User: The target is the right handed beta helix domain-containing protein from Salinibacter ruber.

Target sequence: MTFAENVQLEVFAILPAAIEAQGTAGNPIRMTATEGNEMPGWWQGIYLRDDFGGTLSNVIIRHGGGASSPANITAEQVLPGLDAQGSLTVENSRIEDSGKHGIACNDAGIDLTAQGNAFAGIPGKPITGCGTE

Starting minibinder: MRIHVKLIFEGDEILVLVHYDENDPEDKRELVVPLEPGELRVYEDEVKGVLVSAIVYPNGSIKIEVEPKPN

Here is the predicted structure of the unmutated complex.
């Protein structure tokens, strides 16, 4: 699938909500710029807020980290007073050509499990601000 | 009472699955969200005190909200 300029995919979970993107090694799920616009920062990327969960597996995500987003995948705890903490598994995925970071969290309480991933074309950090840092 | 909201990526669409009982595959609702720019589109479902909405903005941005409904 491809994304138009500055597009964001946001999950705002005041109650538990999971993102599930599970490709295969031979047929990965692609999340990239539209053809001819394959440049870092073209779209904003995925934005997960508050009580999110889920798994990205065998995903190729590229060209995010636009003007309003620090990464291809951004995770934030924003609402005060929630007892739940966001979590995310990212595995066997390619996280590439971001305008900034690969995966960025605003709170070390966000539980990121990242394994088997490849990062390329990340001018910032592959992973920043998450519980694994 | 645990509701599962899952986003499944299929081609140029996002399938938003709302499972009202994770152990009962028949107790679910599906919202199909096309990934295309256009006019503002809102897809909503409200069950068991939970409001699930998918908002598709004119530029193609998508916001999935899962929130409690007020009493």

Advisor: All structures and binding changes here come from a prediction model's assessment of each variant, not from measurement.

User: What does Leu35Phe do to the binder?

Advisor: Leu35 sits in a loop against the target's Met1. With phenylalanine there, predicted affinity is about the same, so the starting design stays. The ring also reaches the target's Phe3 and Val7, but the binder's Ile64 loses contact with target Val11, and the changes may offset each other.

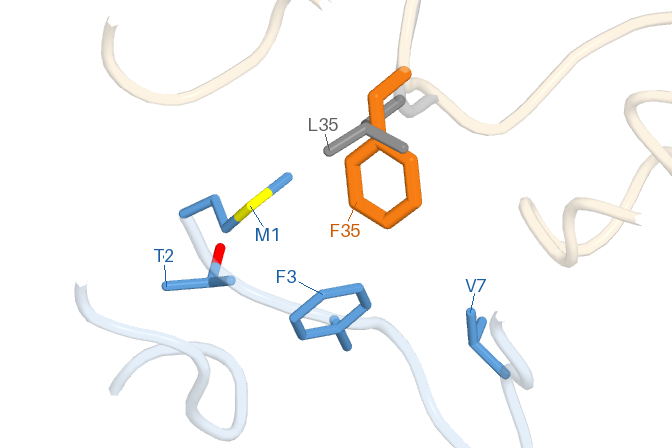
Leu35Phe, with the old side chain in gray, the new one in orange, and target Met1, Thr2, Phe3 and Val7 in blue. These views use one predicted model apiece and draw its polar contacts as dashes; the text follows the consensus of the predictions, so the two can differ.

User: What about Pro68Leu?

Advisor: Pro68, in the binder's sixth strand, rests on the target's Ile14 and Leu15. This variant underperforms the start in silico. Leucine keeps only the Leu15 contact, and the binder's Val66 loses its backbone hydrogen bond to that residue. Proline's rigid ring may help hold this end of the strand in place.

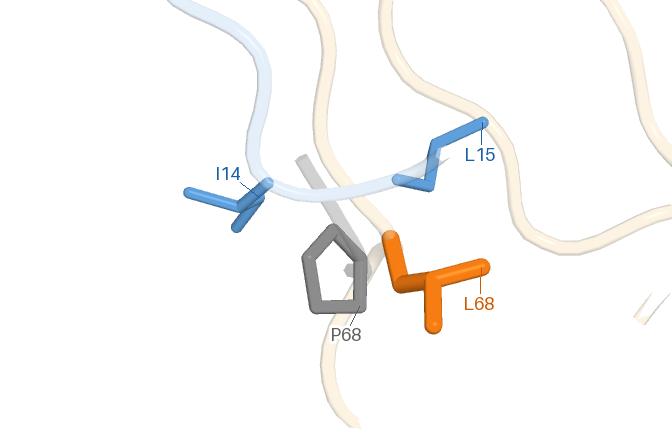
Pro68Leu beside target Ile14 and Leu15.

User: How does Val5Leu fare?

Advisor: Val5, in the first strand, touches the target's Ala17 and forms a backbone hydrogen bond with its Ala18. Predicted affinity is higher with leucine, making this the best design so far. Leu5 bonds to the backbones of target Ala18 and Glu20, and binder Ile3 gains a bond to target Pro16, although binder Leu7 and Phe9 give up some contacts. The benefit may come from a readjusted strand pairing.

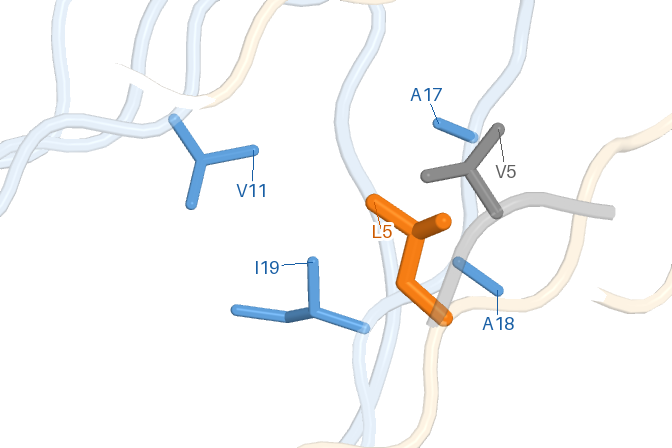
Val5Leu with target Val11, Ala17, Ala18 and Ile19.

User: Building on that, what does His4Tyr/Leu5Phe/Ile14Phe do?

Advisor: His4 lies against target Ala18, Leu5 pairs with target Ala18 and Glu20, and the binder's Ile14 touches target Met1. Predicted affinity is essentially unchanged, and the mutations are not kept. Tyr4 adds contact with target Glu20 and Phe5 with target Val11 and Ile19, while Phe14 has no lasting partner. The extra aromatic surface brings no evident net benefit.

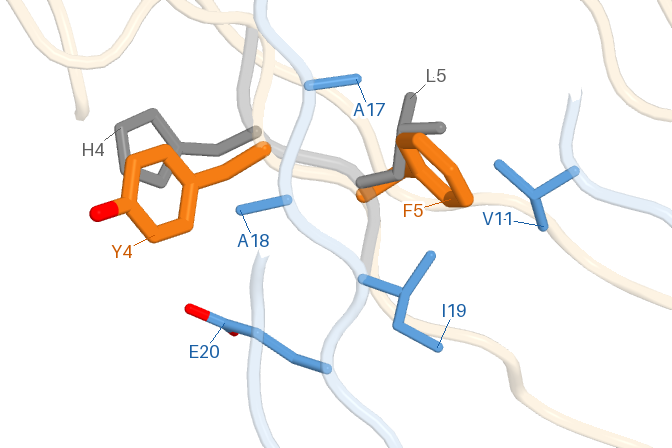
Leu5Phe and His4Tyr with target Val11, Ala17, Ala18, Ile19 and Glu20.

User: And Ile3Ala/Leu5Ile/Glu10Leu?

Advisor: All three are in the first strand: Ile3 pairs with target Pro16 and Ala18, Leu5 with target Ala18 and Glu20, and the binder's Glu10 grazes target Met1. The combination is predicted to destabilize the complex. Those backbone bonds survive, but binder Arg2 slips off target Ala17 and Ala18. Ile5 touches Ala17 as valine did, hinting that branching near the backbone suits this position poorly, though the other mutations could be responsible.

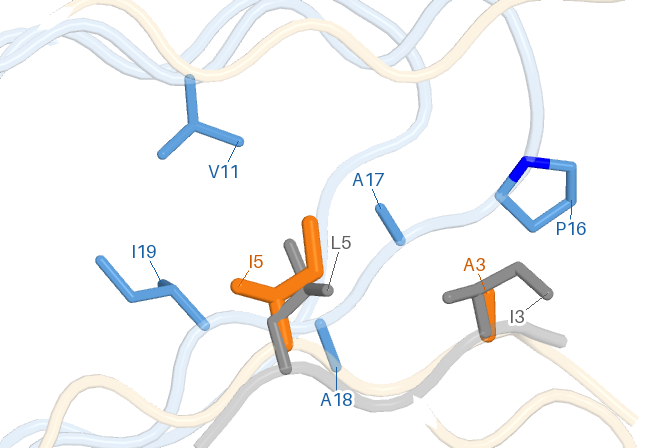
Leu5Ile and Ile3Ala with target Val11, Pro16, Ala17, Ala18 and Ile19.

User: What happens with Met1Val/Asn59Val/Ile62Ala?

Advisor: The binder's Met1 and Asn59 are loop residues that only brush the target. Ile62, in the sixth strand, pairs with target Gln8 and Glu10 and presses against Leu9 between them. Predicted affinity is far lower, and the model cannot place the binder reliably. Losing the hydrophobic bulk of Ile62 is a plausible cause, but this variant does not isolate it.

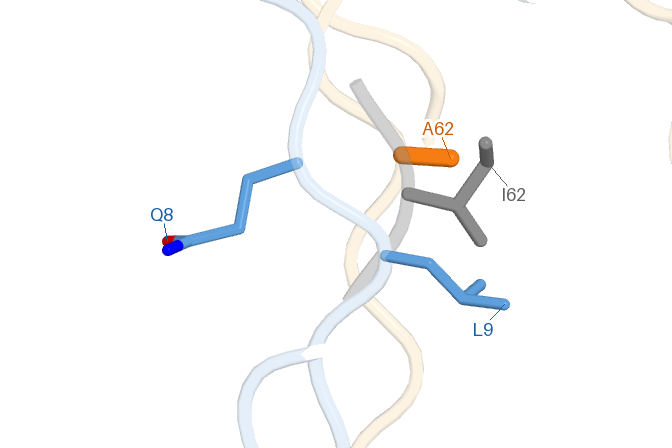
Ile62Ala near target Gln8 and Leu9.

User: What is the effect of Ser61Asn?

Advisor: Ser61 hydrogen-bonds to the backbone of the target's Gln8. The variant underperforms the best design so far in silico. Asparagine makes the same bond, so the contacts do not explain the drop.

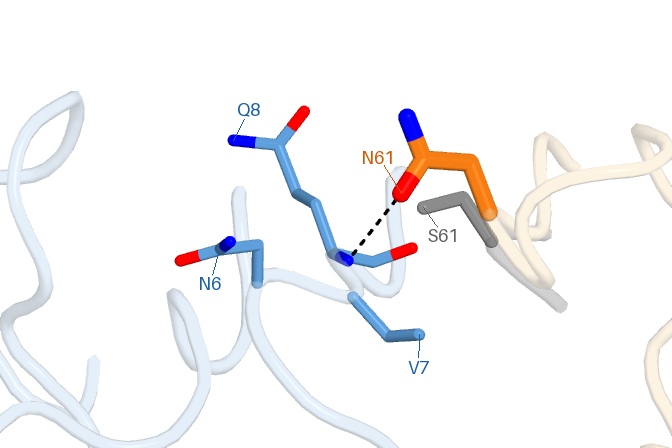
Ser61Asn beside target Asn6, Val7 and Gln8.

User: How about Val50Leu/Ile64Phe/Glu67Tyr?

Advisor: Val50 touches target Leu15, Glu67 touches target Ile14, and Ile64 covers target Val11 while pairing with the residues on either side. Together the mutations are predicted to destabilize the complex greatly. Phe64 extends to target Leu9, which binder Ile62 no longer contacts, and Tyr67 only skims the surface. The ring at 64 may displace its neighbour, though any of the three could contribute.

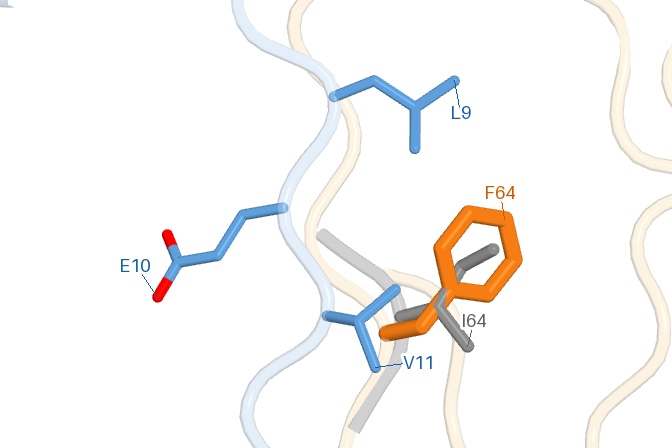
Ile64Phe with target Leu9, Glu10 and Val11.

User: What does Arg2Ile do?

Advisor: Arg2, in the loop before the first strand, lies across the target's Pro16, Ala17 and Ala18. The variant outperforms the best design so far in silico and takes its place. Isoleucine touches the same three residues. All are nonpolar, so a hydrophobic side chain probably suits them better than a flexible, charged one.

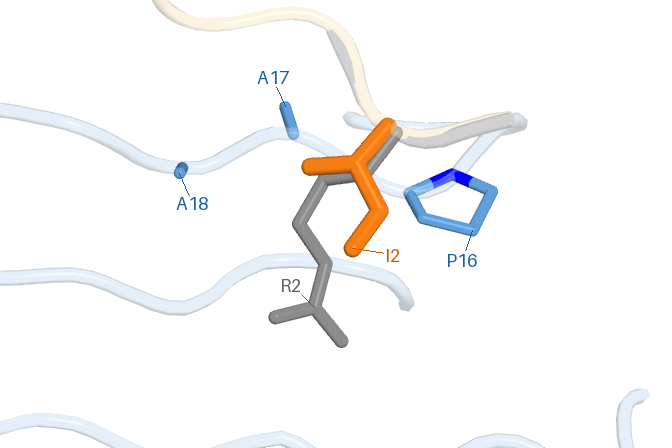
Arg2Ile against target Pro16, Ala17 and Ala18.

User: With Ile2 and Leu5 in place, what about Phe9Ile?

Advisor: Phe9, in the first strand, nestles among the target's Met1, Ile29 and Met31. Predicted affinity is much lower with isoleucine. It keeps both methionines but loses Ile29, and binder Ile2, His4 and Ile64 each lose a contact too. This hydrophobic patch seems to need the reach or flat shape of the ring.

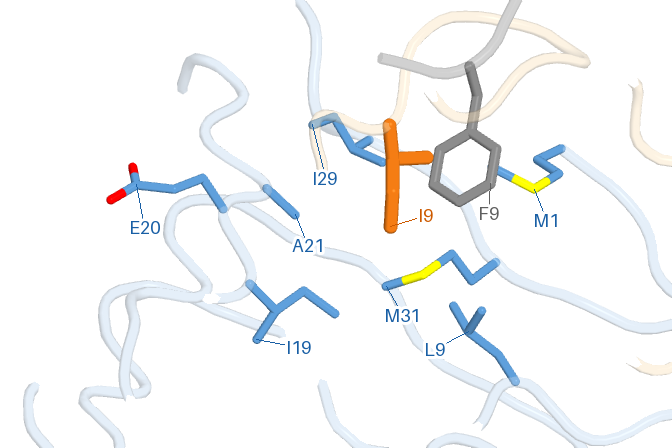
Phe9Ile among target residues including Met1, Leu9, Ile29 and Met31.

User: And Leu7Asn/Phe9Met/Ile64Tyr?

Advisor: Leu7 pairs with target Glu20, Phe9 occupies the patch just described, and Ile64 covers target Val11. This variant underperforms by a wide margin in silico. The binder shifts, neither Asn7 nor Met9 holds a steady contact, and Tyr64 spreads onto target Leu9. The first strand appears to lose its anchor, although the three effects cannot be separated.

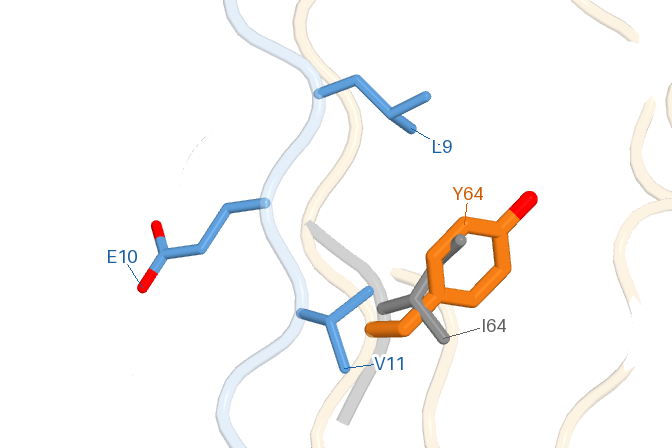
Ile64Tyr with target Leu9, Glu10 and Val11.

User: What comes of Ile62Gly?

Advisor: Ile62 supplies backbone bonds to target Gln8 and Glu10 and a side chain against target Leu9. Glycine is predicted to destabilize the complex severely, and no dependable binding arrangement emerges. It removes the side chain and loosens the backbone, so both packing and strand pairing probably suffer.

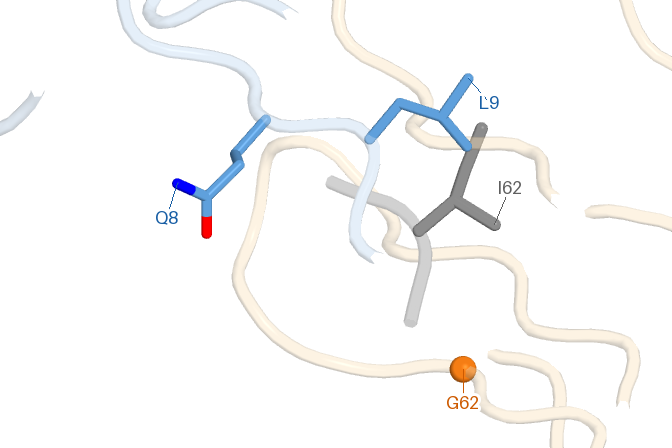
Ile62Gly laid onto the earlier design's pose, near target Gln8 and Leu9.

User: How does Pro68Glu compare?

Advisor: Pro68 still rests on the target's Ile14 and Leu15. Predicted affinity is lower with glutamate. Like leucine earlier, it keeps only Leu15, suggesting that proline fits this nonpolar pair better than either replacement made alone.

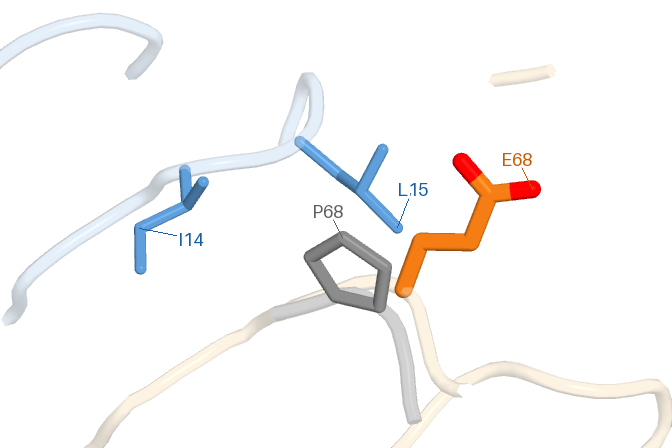
Pro68Glu beside target Ile14 and Leu15.

User: What about Leu5Val/Gly11Asp/Tyr43Phe?

Advisor: Leu5 pairs with target Ala18 and Glu20, Gly11 grazes target Met1 from a loop, and Tyr43 has no regular target contact. The variant heavily underperforms in silico. Val5 returns to target Ala17 and loses the Glu20 bond, while the other two positions stay peripheral. Undoing the earlier gain probably accounts for part of the loss, and replacing a loop glycine might add strain.

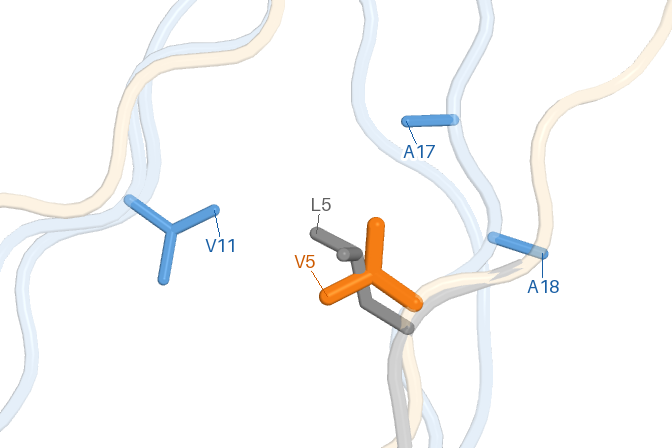
Leu5Val with target Val11, Ala17 and Ala18.

User: What does Gly60Asn/Ser61Pro/Pro68Lys do?

Advisor: Along the sixth strand, Gly60 brushes target Val7, Ser61 bonds to target Gln8, and Pro68 meets target Ile14 and Leu15. Predicted affinity is far lower, and the binder's position becomes uncertain. Proline has neither serine's hydroxyl nor a backbone NH and could distort the strand at 61, but the other mutations may matter too.

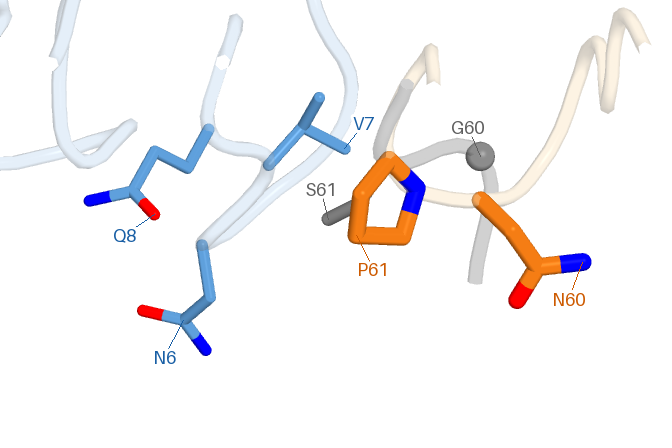
Ser61Pro and Gly60Asn near target Asn6, Val7 and Gln8.

User: And Val50Phe?

Advisor: Val50 reaches from the fifth strand to the target's Leu15. The mutation is predicted to destabilize the complex strongly. There is no trustworthy bound structure to inspect, but the ring may be too large for the space valine occupies.

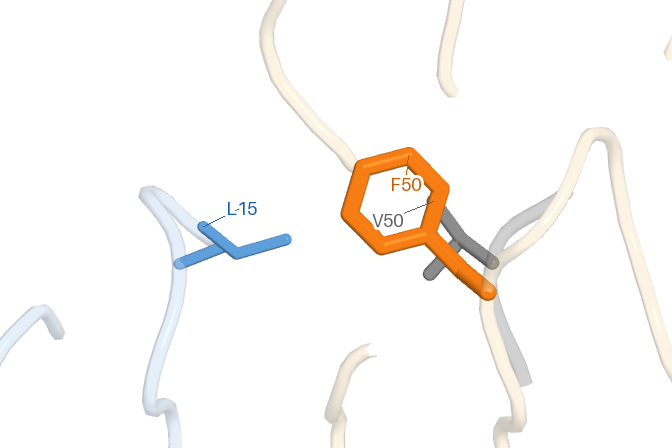
Val50Phe beside target Leu15.

User: How does Glu65Leu fare?

Advisor: Glu65, in the sixth strand, lies against the target's Phe12. The variant performs on a par with the best design so far in silico and is not kept. Leucine touches both Phe12 and Ile14 of the target, but that added nonpolar contact is apparently not enough to matter.

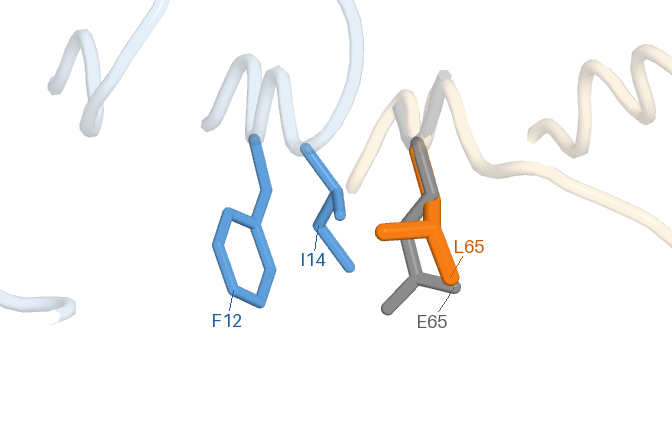
Glu65Leu with target Phe12 and Ile14.

User: What happens with Ile14His/Glu65Ile/Pro68Glu?

Advisor: The binder's Ile14, in the second strand, now has no steady target contact. Glu65 touches target Phe12, and Pro68 touches target Ile14 and Leu15. Predicted affinity is higher, and all three mutations are carried forward. Ile65 spans target Phe12 and Ile14, His14 has no lasting partner, and Glu68 only grazes target Leu15. Isoleucine favors strands and may support the pairing while covering nonpolar surface. Yet leucine made the same contacts without a gain, and Pro68Glu alone was unfavorable, so no single mutation can take the credit.

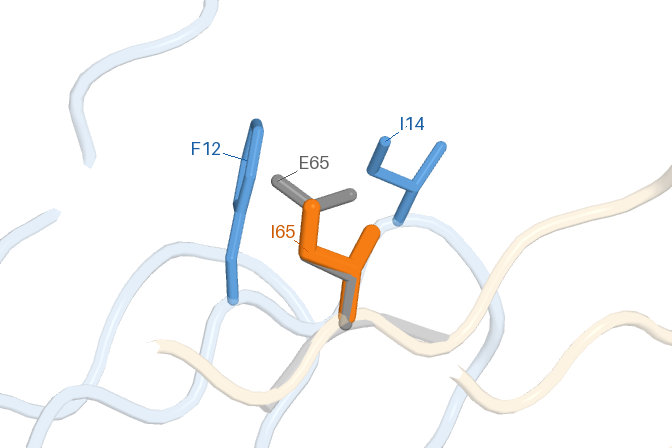
Glu65Ile with target Phe12 and Ile14.

User: On that design, what does Lys48Asn do?

Advisor: Lys48 sits in a loop with no persistent target contact. Predicted affinity stays about level, so lysine remains. Asparagine does not engage the target either, which probably explains the indifference.

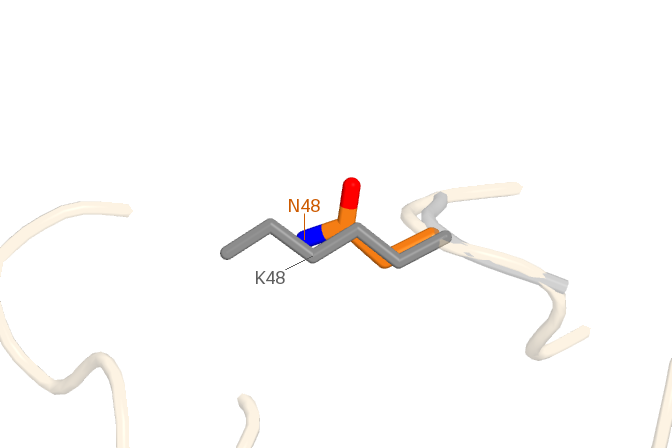
Lys48Asn, with no target residue close enough to be drawn.

User: Which design is best overall, and what does this target want from a binder?

Advisor: The best carries Arg2Ile/Val5Leu/Ile14His/Glu65Ile/Pro68Glu, and its predicted affinity is far higher than that of the start.

Its sequence: MIIHLKLIFEGDEHLVLVHYDENDPEDKRELVVPLEPGELRVYEDEVKGVLVSAIVYPNGSIKIIVEEKPN

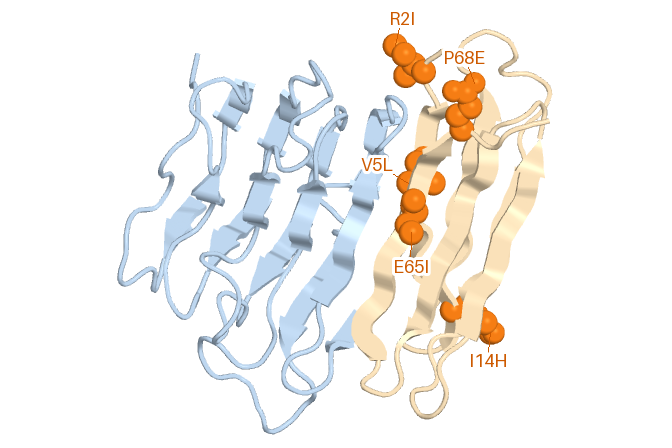
The whole final complex, with the target in pale blue, the binder in pale orange and the side chains that differ from the start as orange spheres.

The predictions favor a binder that pairs two strands with the target's backbone. In the confidently modelled final complex, binder Ile3, Leu5 and Leu7 bond along target Pro16, Ala18 and Glu20, while binder Ile62, Ile64 and Val66 bond along target Gln8, Glu10, Phe12, Ile14 and Leu15.

Around those strands, they favor hydrophobic side chains of particular sizes: phenylalanine at 9 for the target's Met1, Ile29 and Met31, isoleucine at 62 for its Leu9, and a compact valine at 50 for its Leu15. Leucine is preferred to valine at 5, and serine to asparagine at 61. Isoleucine is preferred to arginine at 2, although it is not among the final complex's main contacts. Ile65, over the target's Phe12 and Ile14, is supported only together with binder His14 and Glu68.

The predictions argue against shrinking the binder's Phe9 or Ile62, putting a large ring at 50, or swapping Pro68 alone for leucine or glutamate. Aromatic residues at 64 and proline at 61 are also suspect, though they appear only in combinations. Extra contacts alone do not reliably raise predicted affinity, and side chains seem to serve best when they fit without disturbing the paired strands.